# Designing a minibinder for 5-carboxymethyl-2-hydroxymuconate delta-isomerase

The target is 5-carboxymethyl-2-hydroxymuconate delta-isomerase from Pseudomonadota.

Target sequence: MPHFITECTDNIRQQAQLPALFAQVSLLLAGSGLFPLGGIRSRAHWIDTWQMADGRHEYAFVHMTLKIGHGRTPDQLQPVMNDLFALIKTHFAPLMAERYLALSLAVEELPEVLNFKQNNVHALFRKD

Starting binder: SDEERERRRRELVEIALDIIRGAMKNPSISPAQIVRIAIQNLAVIVLLMRREDEEAERRARGDQ

The predicted pose of the binder on its target:
């Protein structure tokens, strides 16, 4: 069920290359053994109205949120989440070298109760 | 066990191949982007394999 959500200032729409980032996120999360591939969903929300710092430069930001299901321990998650942010930093390093850019990642655990799901994609990746 | 590690590594490669195959079918993804995805997927595979090896080595030492 992981949702990888990016909120991006739209002044980097072409340079952000989010499809490549999303492919890497899917591989990392599924490859960790903690998240089934069929539950991983990534998306972008482009921001056309923002203010950052003093507003005197063409600042940009990407705020990322990973929403995950209940039931994993901090010891399981911490190494994978560290690797996730390292991967994000590597992806944006060329852009960070060319312009003012802020990156942030928050990981949120969805509640066990009042959390409703139905997903027929999982069947495509079941082993028989 | 060594057999479980080999199985997980084969699964990891299959996931990476599926991602690349999906990218090749998407007309919004250029050939250059597909090459980038493939190269970056290799880096993720190596990262995950190294993590597994480091974990096994720590367990061997931490059992002292």
């Amino acid at each position: 069920m992981p949702h990888f959500i990016t909120e991006c200032t739209d002044n980097i729409r072409q340079q952000a290359q989010l499809p490549a980032l999303f492919a890497q996120v899917s591989l990392l999360l599924a490859g960790s053994g903690l998240f089934p591939l069929g539950g991983i969903r990534s998306r972008a929300h482009w921001i056309d109205t923002w203010q950052m710092a003093d507003g005197r430069h063409e600042y940009a930001f990407v705020h990322m949120t990973l929403k995950i299901g209940h039931g994993r321990t901090p010891d399981q998650l911490q190494p994978v989440m560290n690797d996730l942010f390292a991967l994000i930093k590597t992806h944006f390093a060329p852009l960070m070298a060319e312009r003012y850019l802020a990156l942030s990642l928050a990981v949120e655990e969805l509640p066990e109760v009042l959390n409703f799901k139905q997903n027929n994609v999982h069947a495509l990746f079941r082993k028989d | 066990s060594d057999e479980e590690r080999e199985r997980r590594r084969r699964e990891l490669v299959e996931i990476a191949l599926d991602i690349i195959r999906g990218a090749m079918k998407n007309p919004s993804i250029s050939p250059a982007q597909i090459v980038r995805i493939a190269i970056q997927n290799l880096a993720v595979i190596v990262l995950l394999m190294r993590r597994e090896d480091e974990e096994a080595e720590r367990r061997a030492r931490g059992d002292q």

Every structure and change in binding described here is computed, not measured.

## The loop and helix 2

The first mutant combines I29→L in the binder's loop with L47→M in helix 2. The starting design cannot be placed reliably on the target, so the old contacts are unknown. Can you tell whether this pair damages the interface?

Prediction: No, it likely benefits binding, and the mutant becomes the current lead. L29 rests on target P19, and M47 on target D83. Leucine's different branching or methionine's flexibility may improve the fit, but their effects cannot be separated.

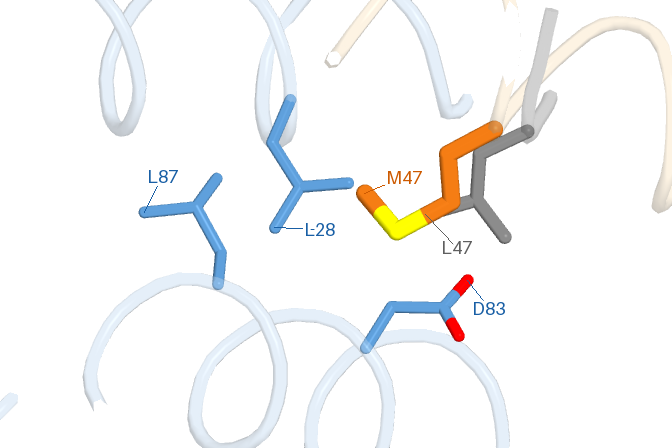
L47→M beside target L28, D83 and L87, with the old side chain gray, the new one orange and target residues blue. In every panel, a dashed line is a polar contact in that particular model; the text follows the consensus of the predictions, so the two can differ.

## Where the two helices meet the target

In helix 1, I19 lies against target A23, S26 and L27. Is the I19→T mutant a stronger or weaker binder than the current lead?

Prediction: Weaker. No dependable bound arrangement emerges. Threonine is smaller and more polar, and probably covers this largely hydrophobic patch poorly.

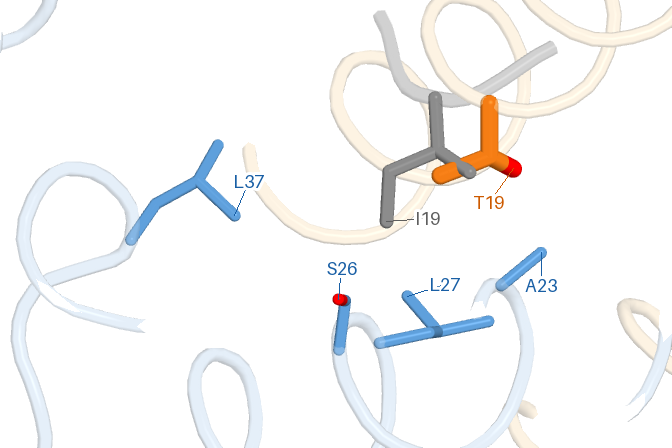
I19→T among target A23, S26, L27 and L37.

Q40, in helix 2, touches target Q24 and hydrogen-bonds to target H91. True or false: the Q40→R mutant and the current lead bind about equally?

Prediction: True, so Q40 stays. Arginine keeps both interactions, while binder R36 gains a hydrogen bond to target Q17. Either long, polar side chain seems adequate here.

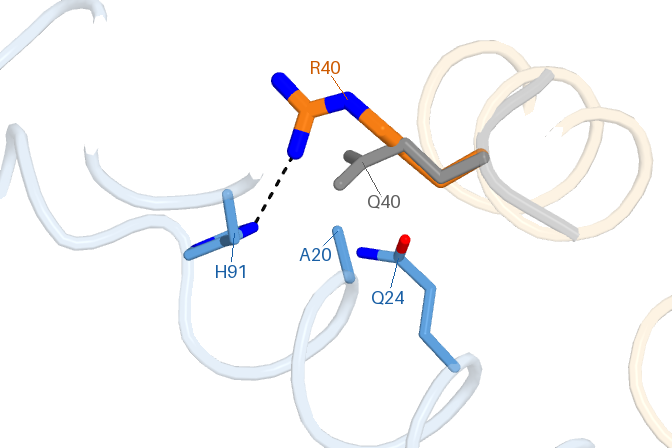
Q40→R near target A20, Q24 and H91.

Farther along helix 2, L48 contacts target L28 and G31, and R51 forms a salt bridge with target D83. Would you expect L48→V with R51→V to loosen the binder's hold?

Prediction: Yes, it loosens, and the binder's placement becomes uncertain. Valine has less reach than leucine and cannot form a salt bridge; either loss could be responsible.

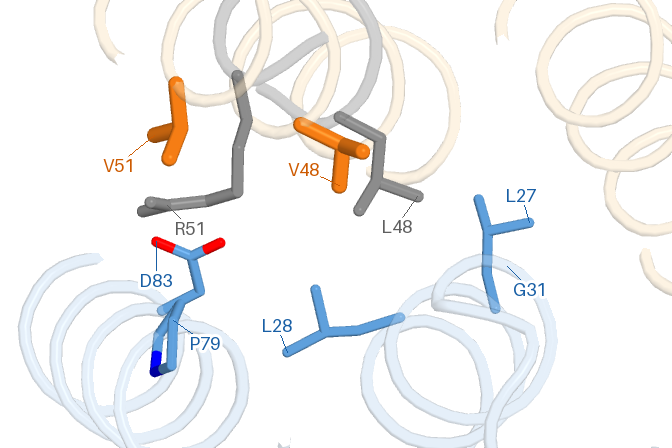
L48→V and R51→V with target L27, L28, G31, P79 and D83.

Earlier in that helix, R36 leans on target Q17 and A20. Will R36→L let the binder engage the target more strongly?

Prediction: No, about as strongly, and R36 is retained. Leucine still meets target A20 but misses Q17, and binder Q40 loses its hydrogen bond to target H91. Neither lost interaction appears essential.

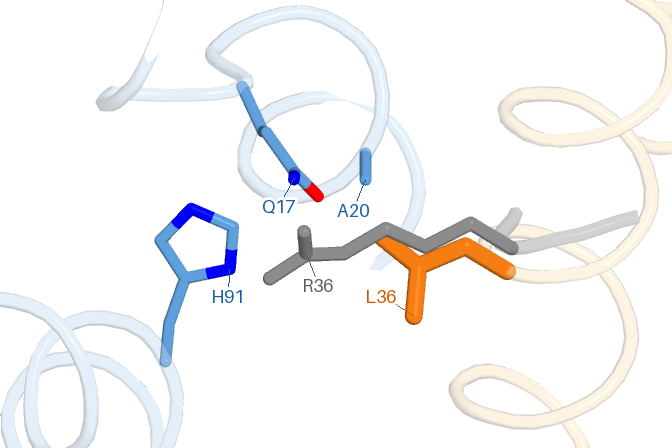
R36→L beside target Q17, A20 and H91.

Its neighbour I37 nestles against target P19, A20 and A23. Can you say whether I37→L harms the interface?

Prediction: Yes, binding likely suffers. The complex can no longer be modelled with confidence. Since both residues are hydrophobic and equal in size, isoleucine's particular shape probably matters.

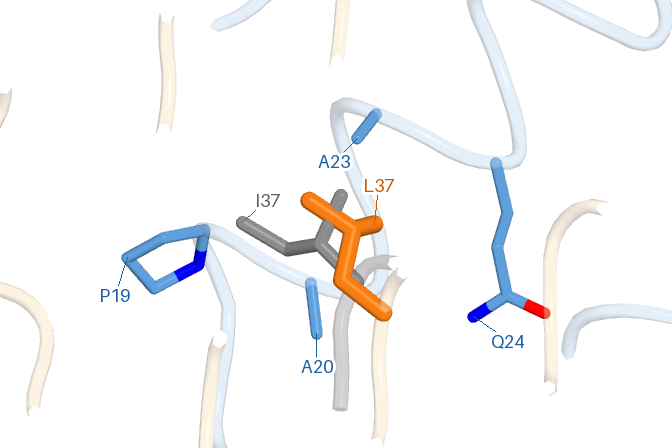
I37→L among target P19, A20, A23 and Q24.

Now take R36→E with L48→K, at opposite ends of helix 2. The arginine touches target Q17 and A20, the leucine target L28 and G31. Does this mutant bind more strongly or more weakly than the current lead?

Prediction: More weakly, with no reliable bound structure. Lysine's charge may be unwelcome beside hydrophobic target L28, though the charge reversal at binder position 36 could also contribute.

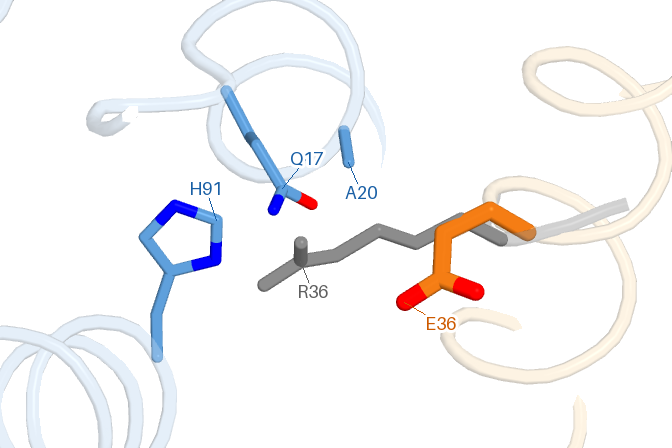
R36→E near target Q17, A20 and H91.

Also in helix 2, I37→F replaces the residue on target P19, A20 and A23, while M47→H replaces the one on target D83. Suppose we claim that this mutant binds about as well as the current lead. True or false?

Prediction: False; it binds far worse and has no settled position. Given that even leucine is disfavored at 37, a bulky ring may fit badly, but histidine's share is unknown.

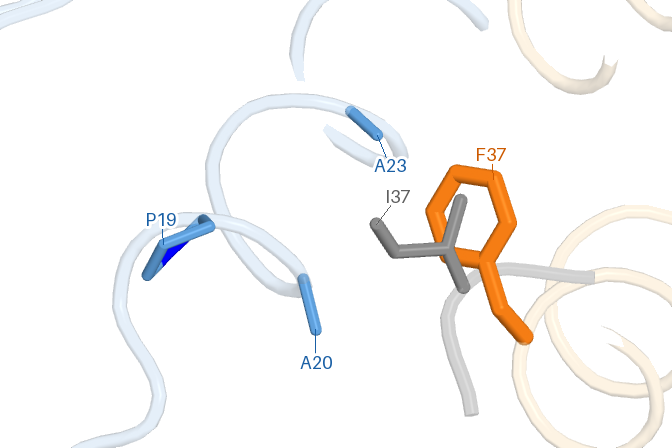
I37→F beside target P19, A20 and A23.

## Around target L27 and A20

N41, midway along helix 2, touches target L27. Would you expect N41→L to weaken the binder's grip?

Prediction: No, it tightens it greatly, making this the current lead. L41 reaches target A23 and Q24 as well as L27. Replacing a polar amide with a hydrophobic side chain probably improves central packing, outweighing the loss of binder Q40's hydrogen bond to target H91 and binder L48's contact with target G31.

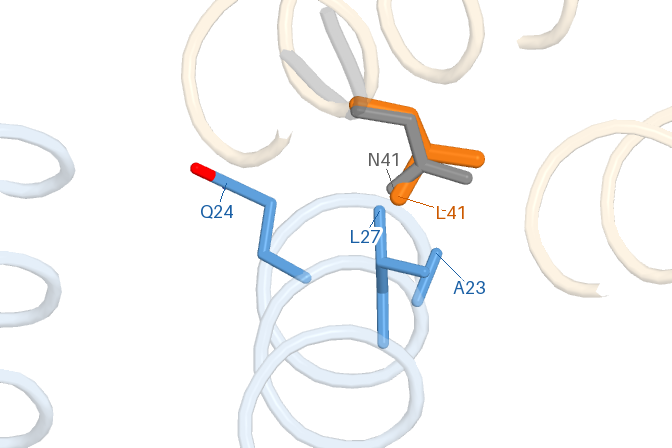
N41→L with target A23, Q24 and L27.

I15 in helix 1 covers target L27, A30 and L37, while the loop's L29 meets target P19. Will I15→Y with L29→I strengthen the engagement?

Prediction: No, it becomes far weaker. Y15 keeps only target A30, and I29 makes no lasting contact. Binder R36 leaves target A20, although binder L48 regains target G31. Poorer packing at either substituted position could explain the decline.

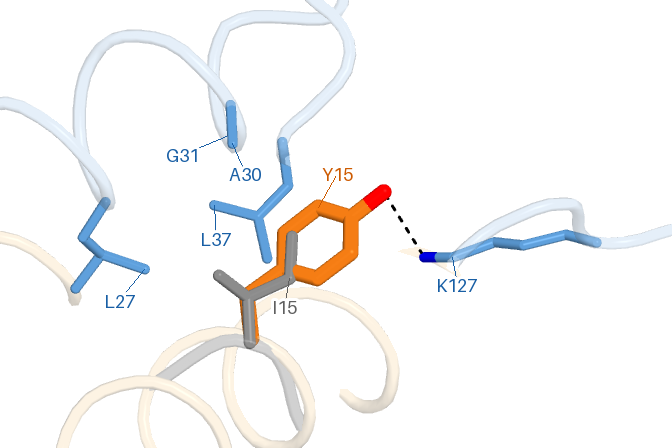
I15→Y among target L27, A30, G31, L37 and K127.

The binder's first residue, S1, has no persistent target contact, while its R36 touches target Q17 and A20. Can you judge whether S1→G with R36→Q damages the interface?

Prediction: No, binding likely holds, and the current lead stands. G1 remains unengaged, and Q36 only grazes target Q17. Again, arginine seems dispensable at 36.

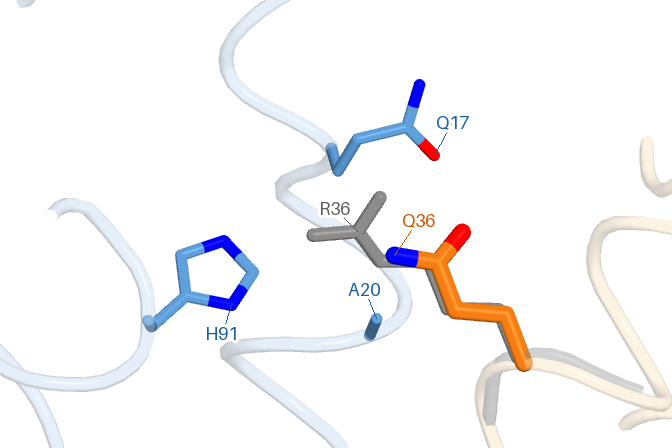
R36→Q near target Q17, A20 and H91.

In helix 2, L41 sits on target A23, Q24 and L27, and M47 on target D83. L41→N with M47→L restores both starting residues. Is this a stronger or weaker binder than the current lead?

Prediction: Much weaker. N41 retains only target L27, while L47 still meets target D83. Binder L12 and I45 lose target L27, though binder L48 recovers target G31. Position 41 probably explains much of this, given its large effect when changed alone.

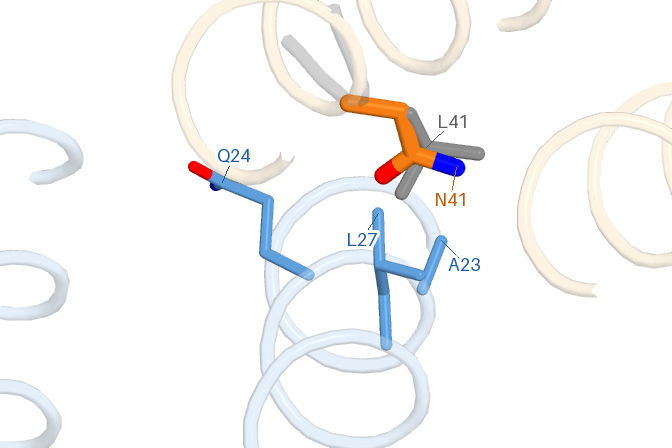
L41→N beside target A23, Q24 and L27.

Stay with binder L41 and its target partners A23, Q24 and L27. True or false: L41→Y leaves binding about equal to the current lead's?

Prediction: False; binding is far worse, and no trustworthy arrangement remains. Tyrosine is probably too bulky where asparagine is too polar, suggesting a hydrophobic site with limited room.

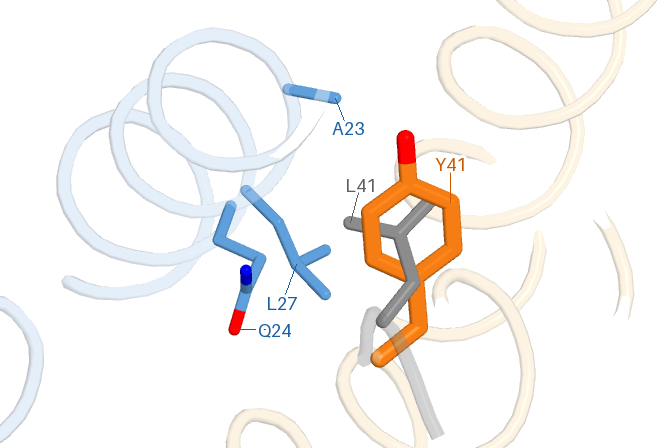
L41→Y beside target A23, Q24 and L27.

## The flanks of the interface

D18 in helix 1 has no stable target partner, and M47 in helix 2 touches target D83. Would you expect D18→L with M47→Y to loosen the hold?

Prediction: No, it tightens, and both substitutions enter the current lead. L18 reaches target F125, while Y47 rests against target D83 and hydrogen-bonds to it. The new hydrophobic contact, the hydrogen bond or both may account for the gain.

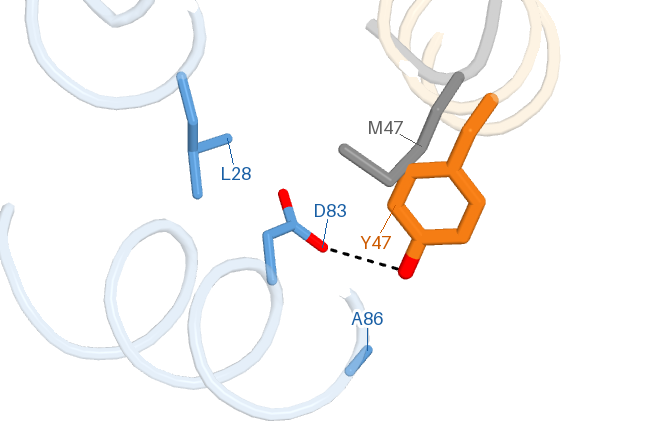
M47→Y near target L28, D83 and A86.

I39, in helix 2, makes no sustained contact with the target. Will I39→R let the binder engage more strongly?

Prediction: Yes, more strongly, so this becomes the current lead. R39 makes no sustained contact either. Elsewhere, binder R8 gains a hydrogen bond to the backbone of target G31, while binder L12 leaves target L27 and binder I15 leaves target L37. The contacts do not clearly explain the improvement, which may be indirect.

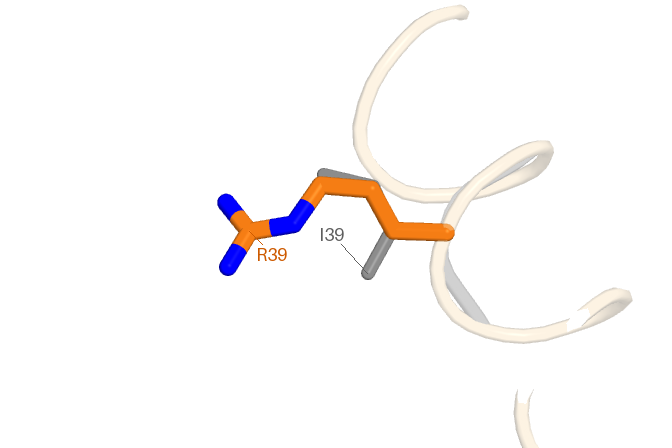
I39→R, with no target residue close enough to be drawn.

A16 in helix 1 lies against target L27, and L29 in the loop against target P19. Can you tell whether A16→L with L29→F hurts the interface?

Prediction: Yes, binding likely suffers badly. L16 only brushes target L27, while F29 stays on P19. Binder I37 loses target P19, binder R36 loses target A20, and binder R8's hydrogen bond disappears. Either larger side chain might push its neighbours out of position.

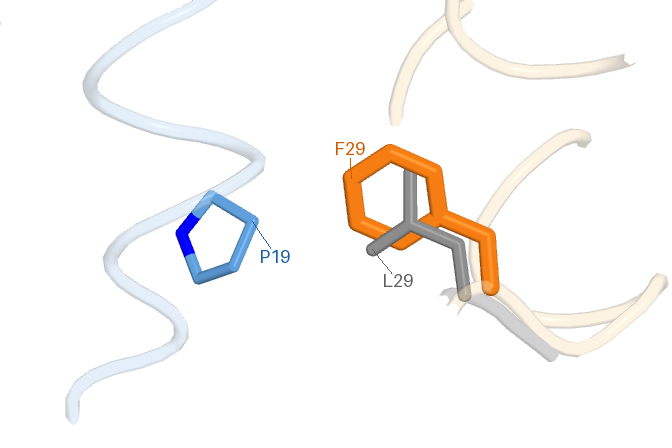
L29→F beside target P19.

## The whole interface

The best design is the I39→R mutant, which also carries D18→L, I29→L, N41→L and L47→Y relative to the start. It is predicted to bind far better than the starting design, with a confidently modelled interface.

Final binder: SDEERERRRRELVEIALLIIRGAMKNPSLSPAQIVRIARQLLAVIVYLMRREDEEAERRARGDQ

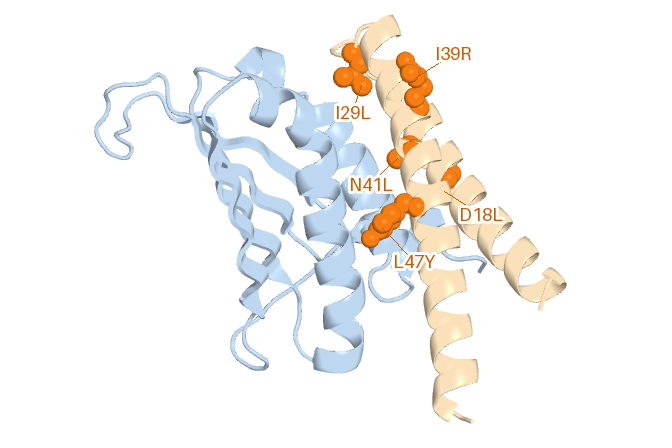
The final complex, with the target pale blue, the binder pale orange and side chains that differ from the start as orange spheres.

What does this target want from a binder? The predictions favor closely fitted aliphatic side chains along the target helix running from P19 to G31. Leucine at binder position 41 gives the clearest gain, and isoleucine is preferred over the alternatives tried at 19 and 37. Binder I15, A16, L29 and L48 extend this surface, though their evidence comes from paired substitutions. Binder V44 and I45 also touch target L27 but are untested.

Around that core, the favored design sets L18 against target L37 and F125, and offers target D83 a hydrogen-bond donor, Y47, and a positive charge, R51. Binder position 36 tolerates leucine or glutamine, 40 tolerates arginine, and 39 favors arginine over isoleucine despite lacking steady contact.

The predictions argue against polar residues at binder positions 19 and 41, altered branching at 37, and tyrosine at 41. Less directly, they caution against extra bulk at 15, 16, 29 or 37, a shorter or charged residue at 48, and giving up the salt bridge at 51.